A tyrosine on a helix marks one end of this site on a VWA domain-containing protein from Blautia. From there the surface runs across strands bearing leucines and cysteines to a rim rich in acidic residues. The binder is an 88-residue helical minibinder.

Target sequence: MEKKTTEFVYIIDRSRSMHGKEKEIIERFNHWLTQQKQKKSPFLVTLALCNEECELLYCRMPLKYVKPLDTFTYYTKGYTAYTDRAEEVLDLVCDLMPPAERQEVSLHLITDGLDNSSAEEDRAEFNEKLETLEKKGWKIMKEKEI

Starting binder sequence: DEEKELFNELINRLKRLEKEPEEFLKEMKKKGFSKEEMKEFLNYVYSQYAFALRKLKRYGDLYTPEEIKKMKERFERRMRELYELVKR

In silico complex, binder last:
Amino acid sequence: MEKKTTEFVYIIDRSRSMHGKEKEIIERFNHWLTQQKQKKSPFLVTLALCNEECELLYCRMPLKYVKPLDTFTYYTKGYTAYTDRAEEVLDLVCDLMPPAERQEVSLHLITDGLDNSSAEEDRAEFNEKLETLEKKGWKIMKEKEI
Amino acid sequence: DEEKELFNELINRLKRLEKEPEEFLKEMKKKGFSKEEMKEFLNYVYSQYAFALRKLKRYGDLYTPEEIKKMKERFERRMRELYELVKR
């Protein structure tokens, strides 16, 4: 195999703390999507929108079937539980992925408040999980300012 | 009570994900969707069920591991049948 399969994992905060950022988030994701579709690369996309719950819009979906976000799919509501919800998404995706030697993952964590996790211990545990994923070759992008 | 309501909503979602895809898939066939499109729909259903099933861990007092195992096994049997239907 000459090249690993590339997977993009987007976990986007949609709690009320993100109010006022909806247009920017939608435009940035849709811009990224347009650029990737022009490349016609066989990427897989996971997209989750999280507040105290988590809506999994796509899970390891071929890029050609991924649709742009709009105000009906992305709008802010609820309270922040981003760390716990992101961990649930990561656990699912890791369970579904083939062995790491056959894939390359870019993880995009989009929130205004990763540091808003309730306890320092919970945030430390999440960061340890991210470090483990980096050691497995994941590229992790923390995008605080959108 | 709020916990029990959320648990029941999750259970109801799992039931719908188990039951509803067959009719939706048959409609896709009628409308001329490709085998690949129908397979991606089933992959979507599978991932949604797997995700909802993992959320049950939040409600450990309201379920038994054996109940979860039985639900998963039934769902996987159902999905295998639907994947075979796509192949024809």
């Amino acid at each position: 195999m000459e090249k690993k399969t590339t997977e993009f994992v987007y976990i986007i905060d949609r709690s009320r703390s993100m109010h006022g950022k909806e247009k920017e988030i939608i435009e940035r994701f849709n811009h990224w999507l347009t650029q990737q579709k022009q490349k016609k690369s066989p990427f897989l996309v996971t997209l989750a929108l999280c507040n105290e719950e988590c809506e999994l819009l796509y899970c390891r979906m071929p890029l050609k079937y991924v649709k742009p976000l709009d105000t009906f799919t992305y709008y802010t509501k609820g309270y922040t539980a981003y760390t716990d919800r992101a961990e649930e998404v990561l656990d699912l995706v890791c369970d579904l992925m083939p062995p790491a030697e056959r894939q390359e993952v870019s993880l995009h964590l989009i929130t205004d408040g990763l540091d808003n996790s309730s306890a320092e211990e919970d945030r430390a545990e999440f960061n340890e999980k991210l470090e483990t994923l980096e050691k497995k070759g994941w590229k992790i992008m923390k995008e605080k300012e959108i | 009570d709020e916990e029990k309501e959320l648990f029941n909503e999750l259970i109801n979602r799992l039931k719908r994900l188990e039951k509803e895809p067959e009719e939706f898939l048959k409609e896709m066939k009628k409308k001329g969707f490709s085998k690949e499109e129908m397979k991606e729909f089933l992959n979507y259903v599978y991932s949604q069920y797997a995700f909802a099933l993992r959320k049950l861990k939040r409600y450990g007092d309201l379920y038994t591991p054996e109940e979860i195992k039985k639900m998963k096994e039934r769902f996987e049997r159902r999905m295998r049948e639907l994947y075979e239907l796509v192949k024809r």

Every structure and effect described here is a prediction, and none rests on a binding measurement. Each candidate is compared with the working design, the best so far, which at first meets the target through its third helix.

## Candidate 1: Arg58Trp

Binder Arg58, on helix 3, forms salt bridges with target Glu53 and Glu88 and lies against the like-charged Arg85. With tryptophan here, the candidate scores far below the starting design and has no reliable binding pose. A bulky neutral ring probably cannot replace a positive charge between two carboxylates.

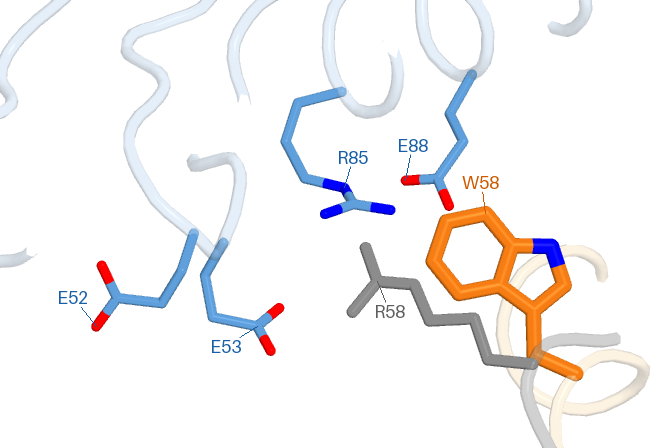
Arg58Trp overlaid on the earlier pose near target Glu53, Arg85 and Glu88, with the old side chain gray, the new one orange and target residues blue. In every panel, a dashed line is a polar contact in that particular model; the discussion ignores those that don't recur across predictions.

## Candidate 2: Glu36Tyr and Tyr46Phe

Both positions are on the binder's helix 3: Glu36 grazes target Tyr65, and Tyr46 rests on target Leu96. The pair ranks much lower, and the complex cannot be placed with confidence. Either the added ring or the missing hydroxyl could be responsible.

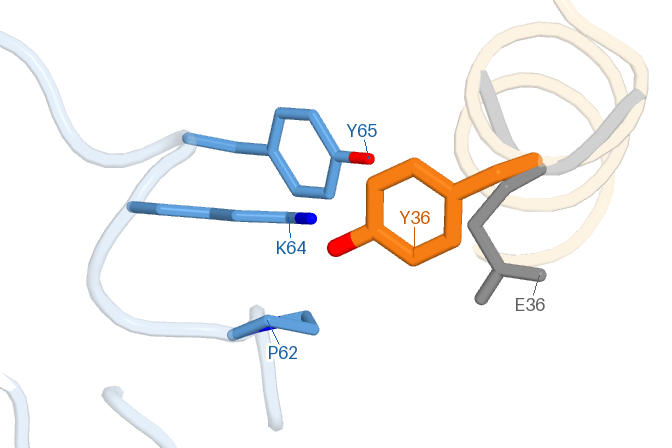
Glu36Tyr overlaid on the earlier pose, beside target Pro62, Lys64 and Tyr65.

## Candidate 3: Glu40Asp

Binder Glu40, on helix 3, lies against target Pro62 and Tyr65. When it is shortened by one carbon, the modelled interaction gets stronger. Asp40 still touches Tyr65 and now hydrogen-bonds to it, suggesting that the shorter chain positions its carboxylate better. The working design takes on Asp40.

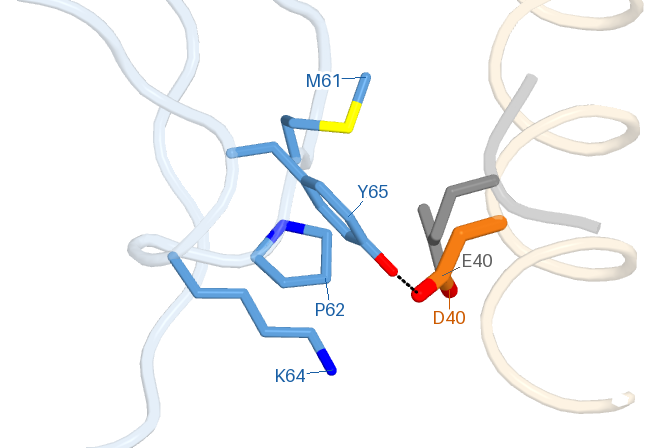
Glu40Asp with target Met61, Pro62, Lys64 and Tyr65.

## Candidate 4: Lys4Pro

Lys4, near the start of the binder's helix 1, has no lasting contact with the target. The proline candidate ranks about level and is not kept. Pro4 makes no steady contact either, and proline is often tolerated in a helix's first turn.

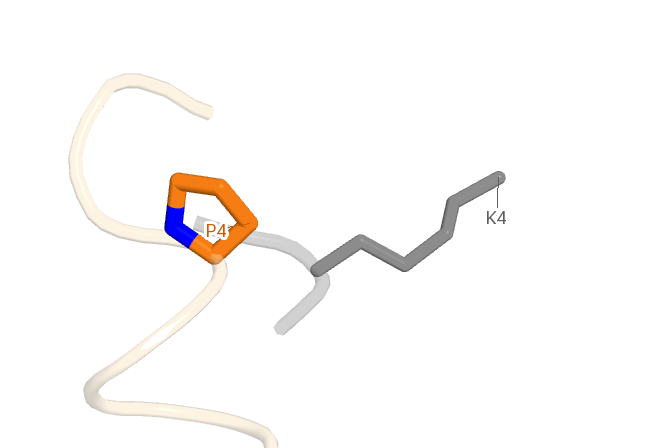
Lys4Pro, with no target residue close enough to draw.

## Candidate 5: Phe51Arg

Binder Phe51, on helix 3, sits among target Cys54, Leu56, Glu88, Val89 and Leu92. Arginine scores far below the working design, leaving no dependable pose. Despite the nearby Glu88, this pocket is mostly nonpolar and probably suits a ring better than a charge.

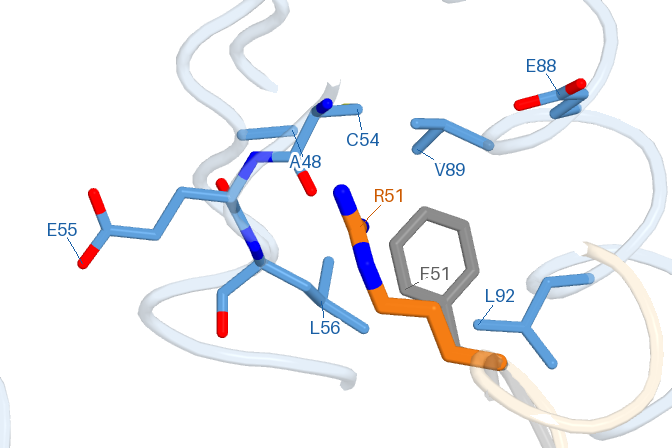
Phe51Arg overlaid on the earlier pose, among target Cys54, Leu56, Glu88, Val89 and Leu92.

## Candidate 6: Leu14Glu and Asp40Glu

Binder Leu14, on helix 1, makes no steady target contact, while Asp40 hydrogen-bonds to target Tyr65. This candidate is expected to be a much weaker binder. Glu40 lies on target Pro62 and Tyr65 without the hydrogen bond, and binder Glu37 gains contact with Tyr65. Undoing the earlier gain probably explains part of the drop. Glu14 stays off the target but may unsettle the binder's fold.

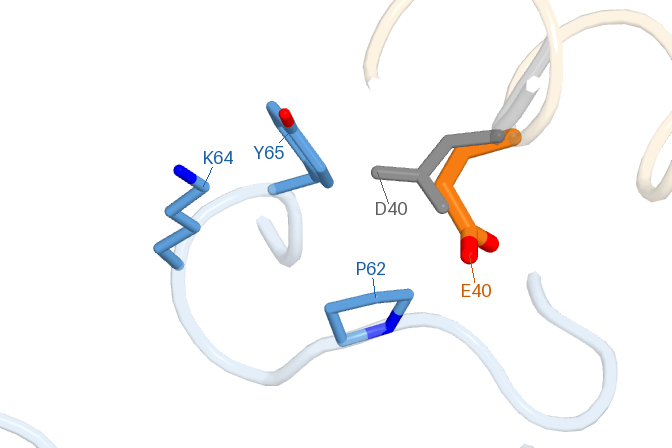
Asp40Glu beside target Pro62, Lys64 and Tyr65.

## Candidate 7: Gln48Leu and Arg58Leu

On the binder's helix 3, Gln48 hydrogen-bonds to the backbone of target Leu56, and Arg58 pairs with target Glu88 beside Arg85. With two leucines, the modelled interaction gets far weaker and the pose becomes uncertain. Leucine can supply neither polar interaction, though the cost of each loss cannot be separated.

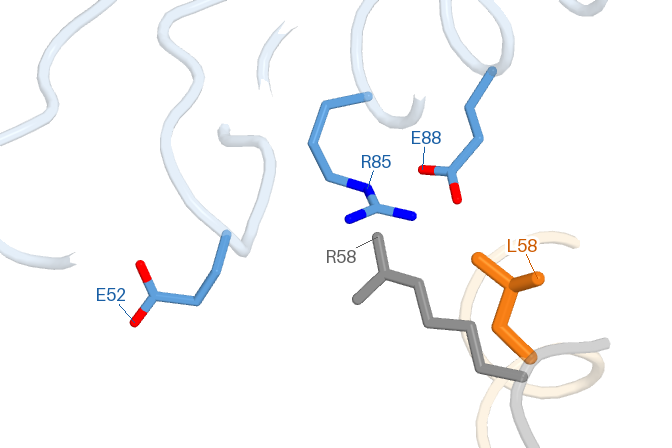
Arg58Leu near target Glu52, Arg85 and Glu88.

## Candidate 8: Tyr46Arg and Arg54Met

Binder Tyr46 touches target Leu96. Binder Arg54, two turns further along, lies over target Asp91 and Leu92 and forms a salt bridge with Asp95. The candidate ranks lower. Arg46 finds no steady partner, Met54 rests on target Glu88 instead, and binder Phe51 loses touch with Glu88 and Val89. Both lost packing and the missing salt bridge may contribute.

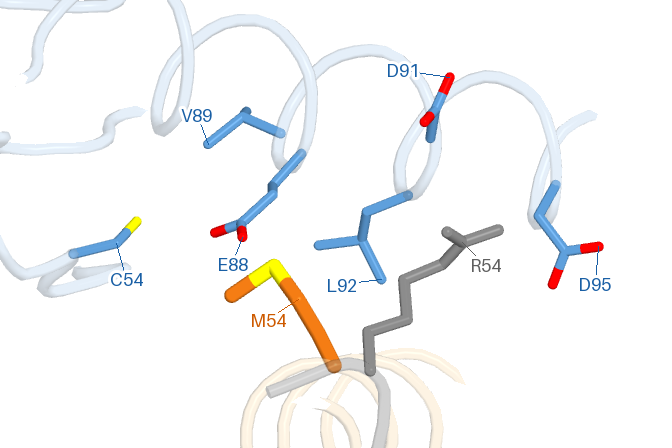
Arg54Met with target Glu88, Asp91, Leu92 and Asp95.

## Candidate 9: Phe51His

Histidine replaces the binder's phenyl ring in the pocket around target Leu56, Val89 and Leu92. The result scores far below the working design, with no convincing pose. Aromatic character alone seems insufficient when the ring is smaller and more polar.

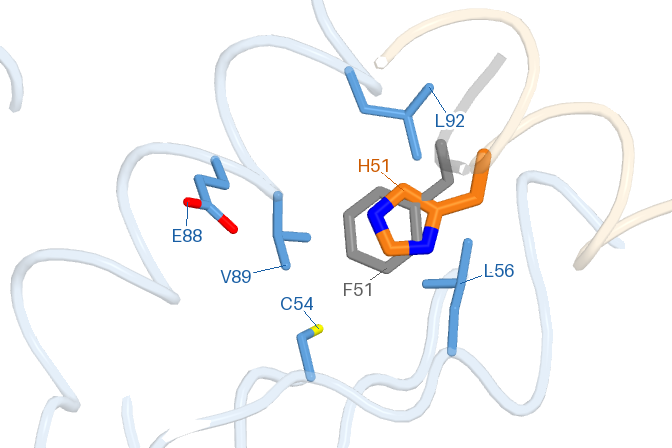
Phe51His among target Cys54, Leu56, Glu88, Val89 and Leu92.

## Candidate 10: Tyr59Lys

Binder Tyr59, on helix 3, has no persistent target contact. The lysine candidate is expected to be a stronger binder. Lys59 forms a salt bridge with Glu53 in a target loop, apparently putting an idle position to use at the acidic rim. It joins Asp40 in the working design.

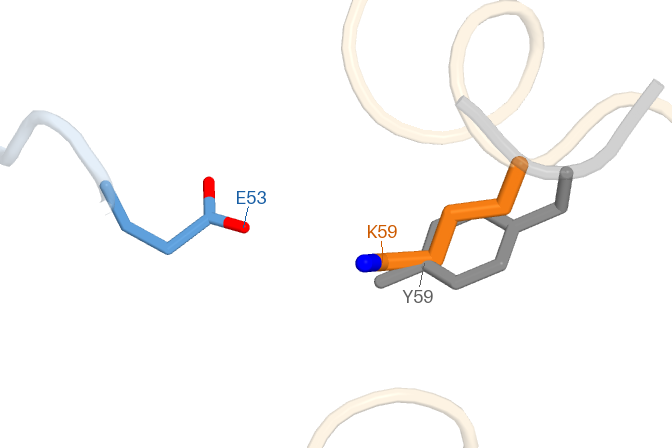
Tyr59Lys beside target Glu53.

## Candidate 11: Lys55Thr

Binder Lys55, on helix 3, hydrogen-bonds to the backbone of target Cys54. Threonine leaves the ranking essentially unchanged, and Lys55 stays. Thr55 only brushes target Glu53, while binder Arg58 gains packing against target Glu88. The hydrogen bond either contributes little or is offset by that adjustment.

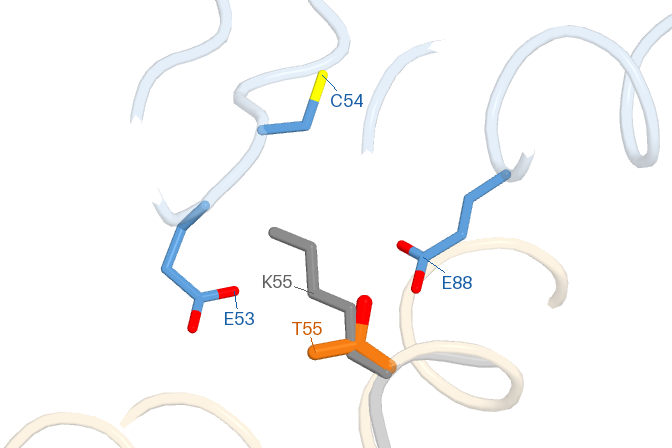
Lys55Thr with target Glu53, Cys54 and Glu88.

## Candidate 12: Phe51Leu

This substitution puts an aliphatic side chain where binder Phe51 meets target Cys54, Leu56 and their pocket neighbours. It ranks much lower, and no trustworthy pose emerges. Being hydrophobic is apparently not enough: leucine lacks the reach and flat face of the phenyl ring.

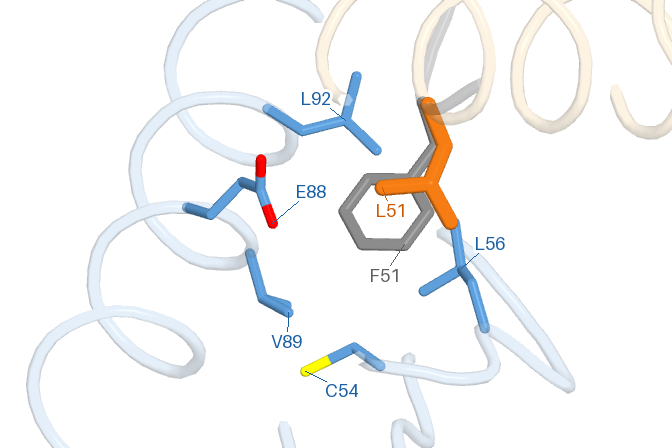
Phe51Leu overlaid on the earlier pose, among target Cys54, Leu56, Glu88, Val89 and Leu92.

## Candidate 13: Glu36Asp

Binder Glu36 now makes only glancing contact with target Lys64 and Tyr65. Aspartate scores on a par with it and is not carried forward. Asp36 has no steady target contact, so those marginal touches probably add little.

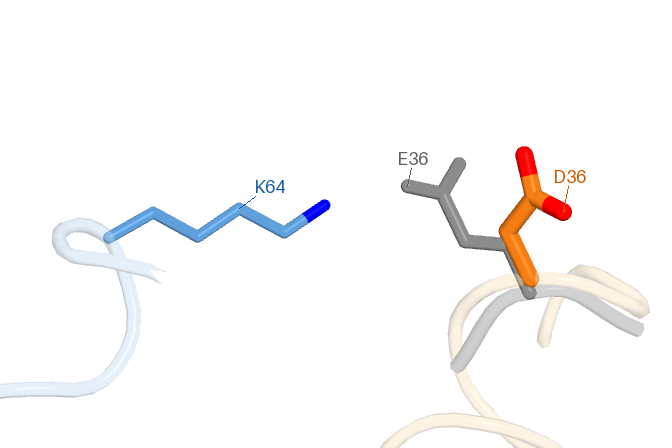
Glu36Asp near target Lys64.

## Candidate 14: Phe51Gln

Here a neutral amide replaces binder Phe51 against target Leu56, Val89, Leu92 and the rest of the pocket. The modelled interaction gets much weaker, without a settled pose. Taken with arginine, histidine and leucine, this suggests that the pocket needs size, flatness and nonpolar character together.

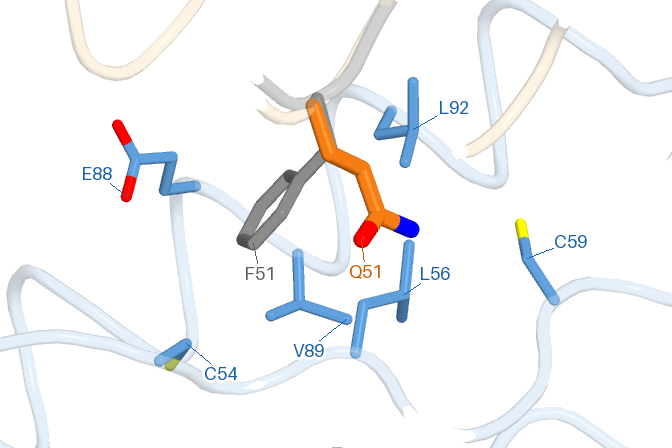
Phe51Gln overlaid on the earlier pose, among target Cys54, Leu56, Glu88, Val89 and Leu92.

## Candidate 15: Lys4Pro and Ser47Tyr

Binder Lys4 has no steady target contact, and Ser47, on helix 3, touches target Cys59. The candidate ranks higher, and both substitutions enter the working design.

Tyr47 spans target Cys59, Arg60 and Leu96 and hydrogen-bonds to Arg60. The binder's helix 1 also joins the interface: Pro4 meets target Lys64 and Tyr65, Phe7 lies on Met61 and Tyr65, and Asn8 hydrogen-bonds to the Tyr65 backbone. Lys4Pro alone was neutral in an earlier design, which points toward the tyrosine, but the two may act together.

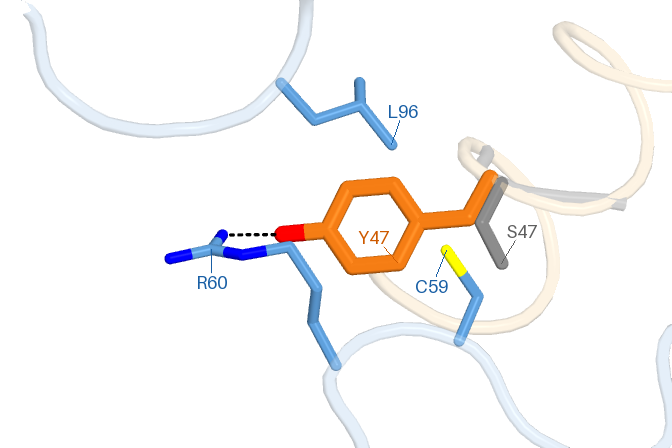
Ser47Tyr with target Cys59, Arg60 and Leu96.

## Candidate 16: Gln48Ile

Binder Gln48 hydrogen-bonds to the backbone of Leu56 on a target strand. With isoleucine, the design is expected to be a far weaker binder. Ile48 hardly reaches Leu56, and binder Asp40 loses its contact with target Pro62. The strand's backbone probably needs a polar partner, consistent with the drop in the candidate containing Gln48Leu.

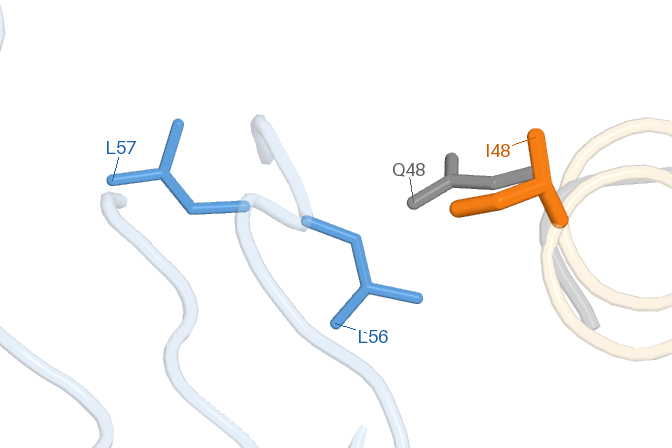
Gln48Ile beside target Leu56 and Leu57.

## Candidate 17: Tyr47Met

Binder Tyr47 covers target Cys59, Arg60 and Leu96, with a hydrogen bond to Arg60. Methionine scores far below it. Met47 touches the same residues but lacks that bond. Binder Asp40 also loses its hold on target Tyr65, and a new salt bridge from binder Glu37 to target Lys64 does not compensate. The rigid ring and its hydroxyl may help seat the whole helix.

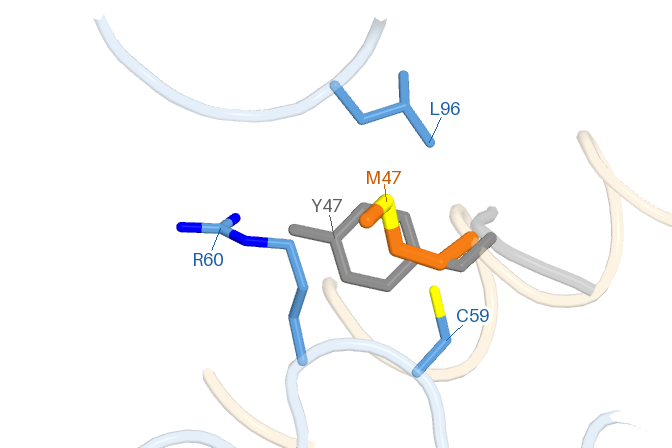
Tyr47Met with target Cys59, Arg60 and Leu96.

## The final design

The best design is candidate 15, carrying Lys4Pro, Glu40Asp, Ser47Tyr and Tyr59Lys. It ranks far higher than the start, and its predicted interface is confident.

Final binder sequence: DEEPELFNELINRLKRLEKEPEEFLKEMKKKGFSKEEMKDFLNYVYYQYAFALRKLKRKGDLYTPEEIKKMKERFERRMRELYELVKR

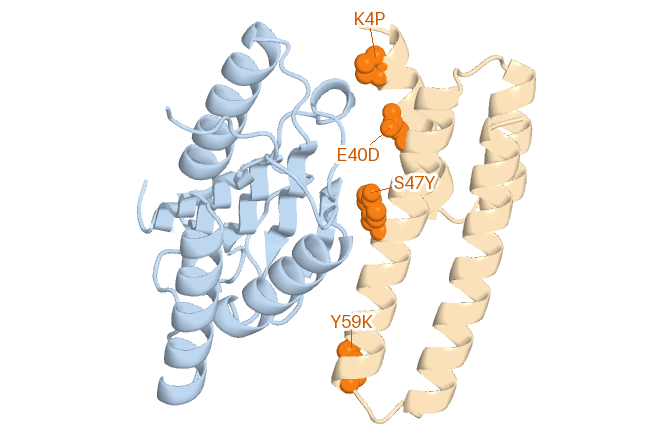
The final complex, with the target pale blue, the binder pale orange and side chains that differ from the start as orange spheres.

## What this target wants

At the centre, the predictions favor phenylalanine at binder position 51, filling the pocket around target Leu56, Val89 and Leu92. Next to it they favor glutamine at 48 for the target's Leu56 backbone, and tyrosine at 47 for both packing and a hydrogen bond to target Arg60.

At the acidic rim they favor positive side chains: binder Arg58 and Lys59 toward target Glu53 and Glu88. Binder Arg54, facing target Asp95, and Tyr46, on target Leu96, also look worth keeping, although neither was changed alone. At the other end, target Tyr65 is best served by the short binder Asp40, with further contacts from Pro4, Phe7 and Asn8. Binder positions 36 and 55 tolerate aspartate and threonine, respectively.

The predictions argue against smaller, polar or charged replacements at binder position 51, aliphatic side chains at 48, methionine at 47, and giving up the positive charge at 58.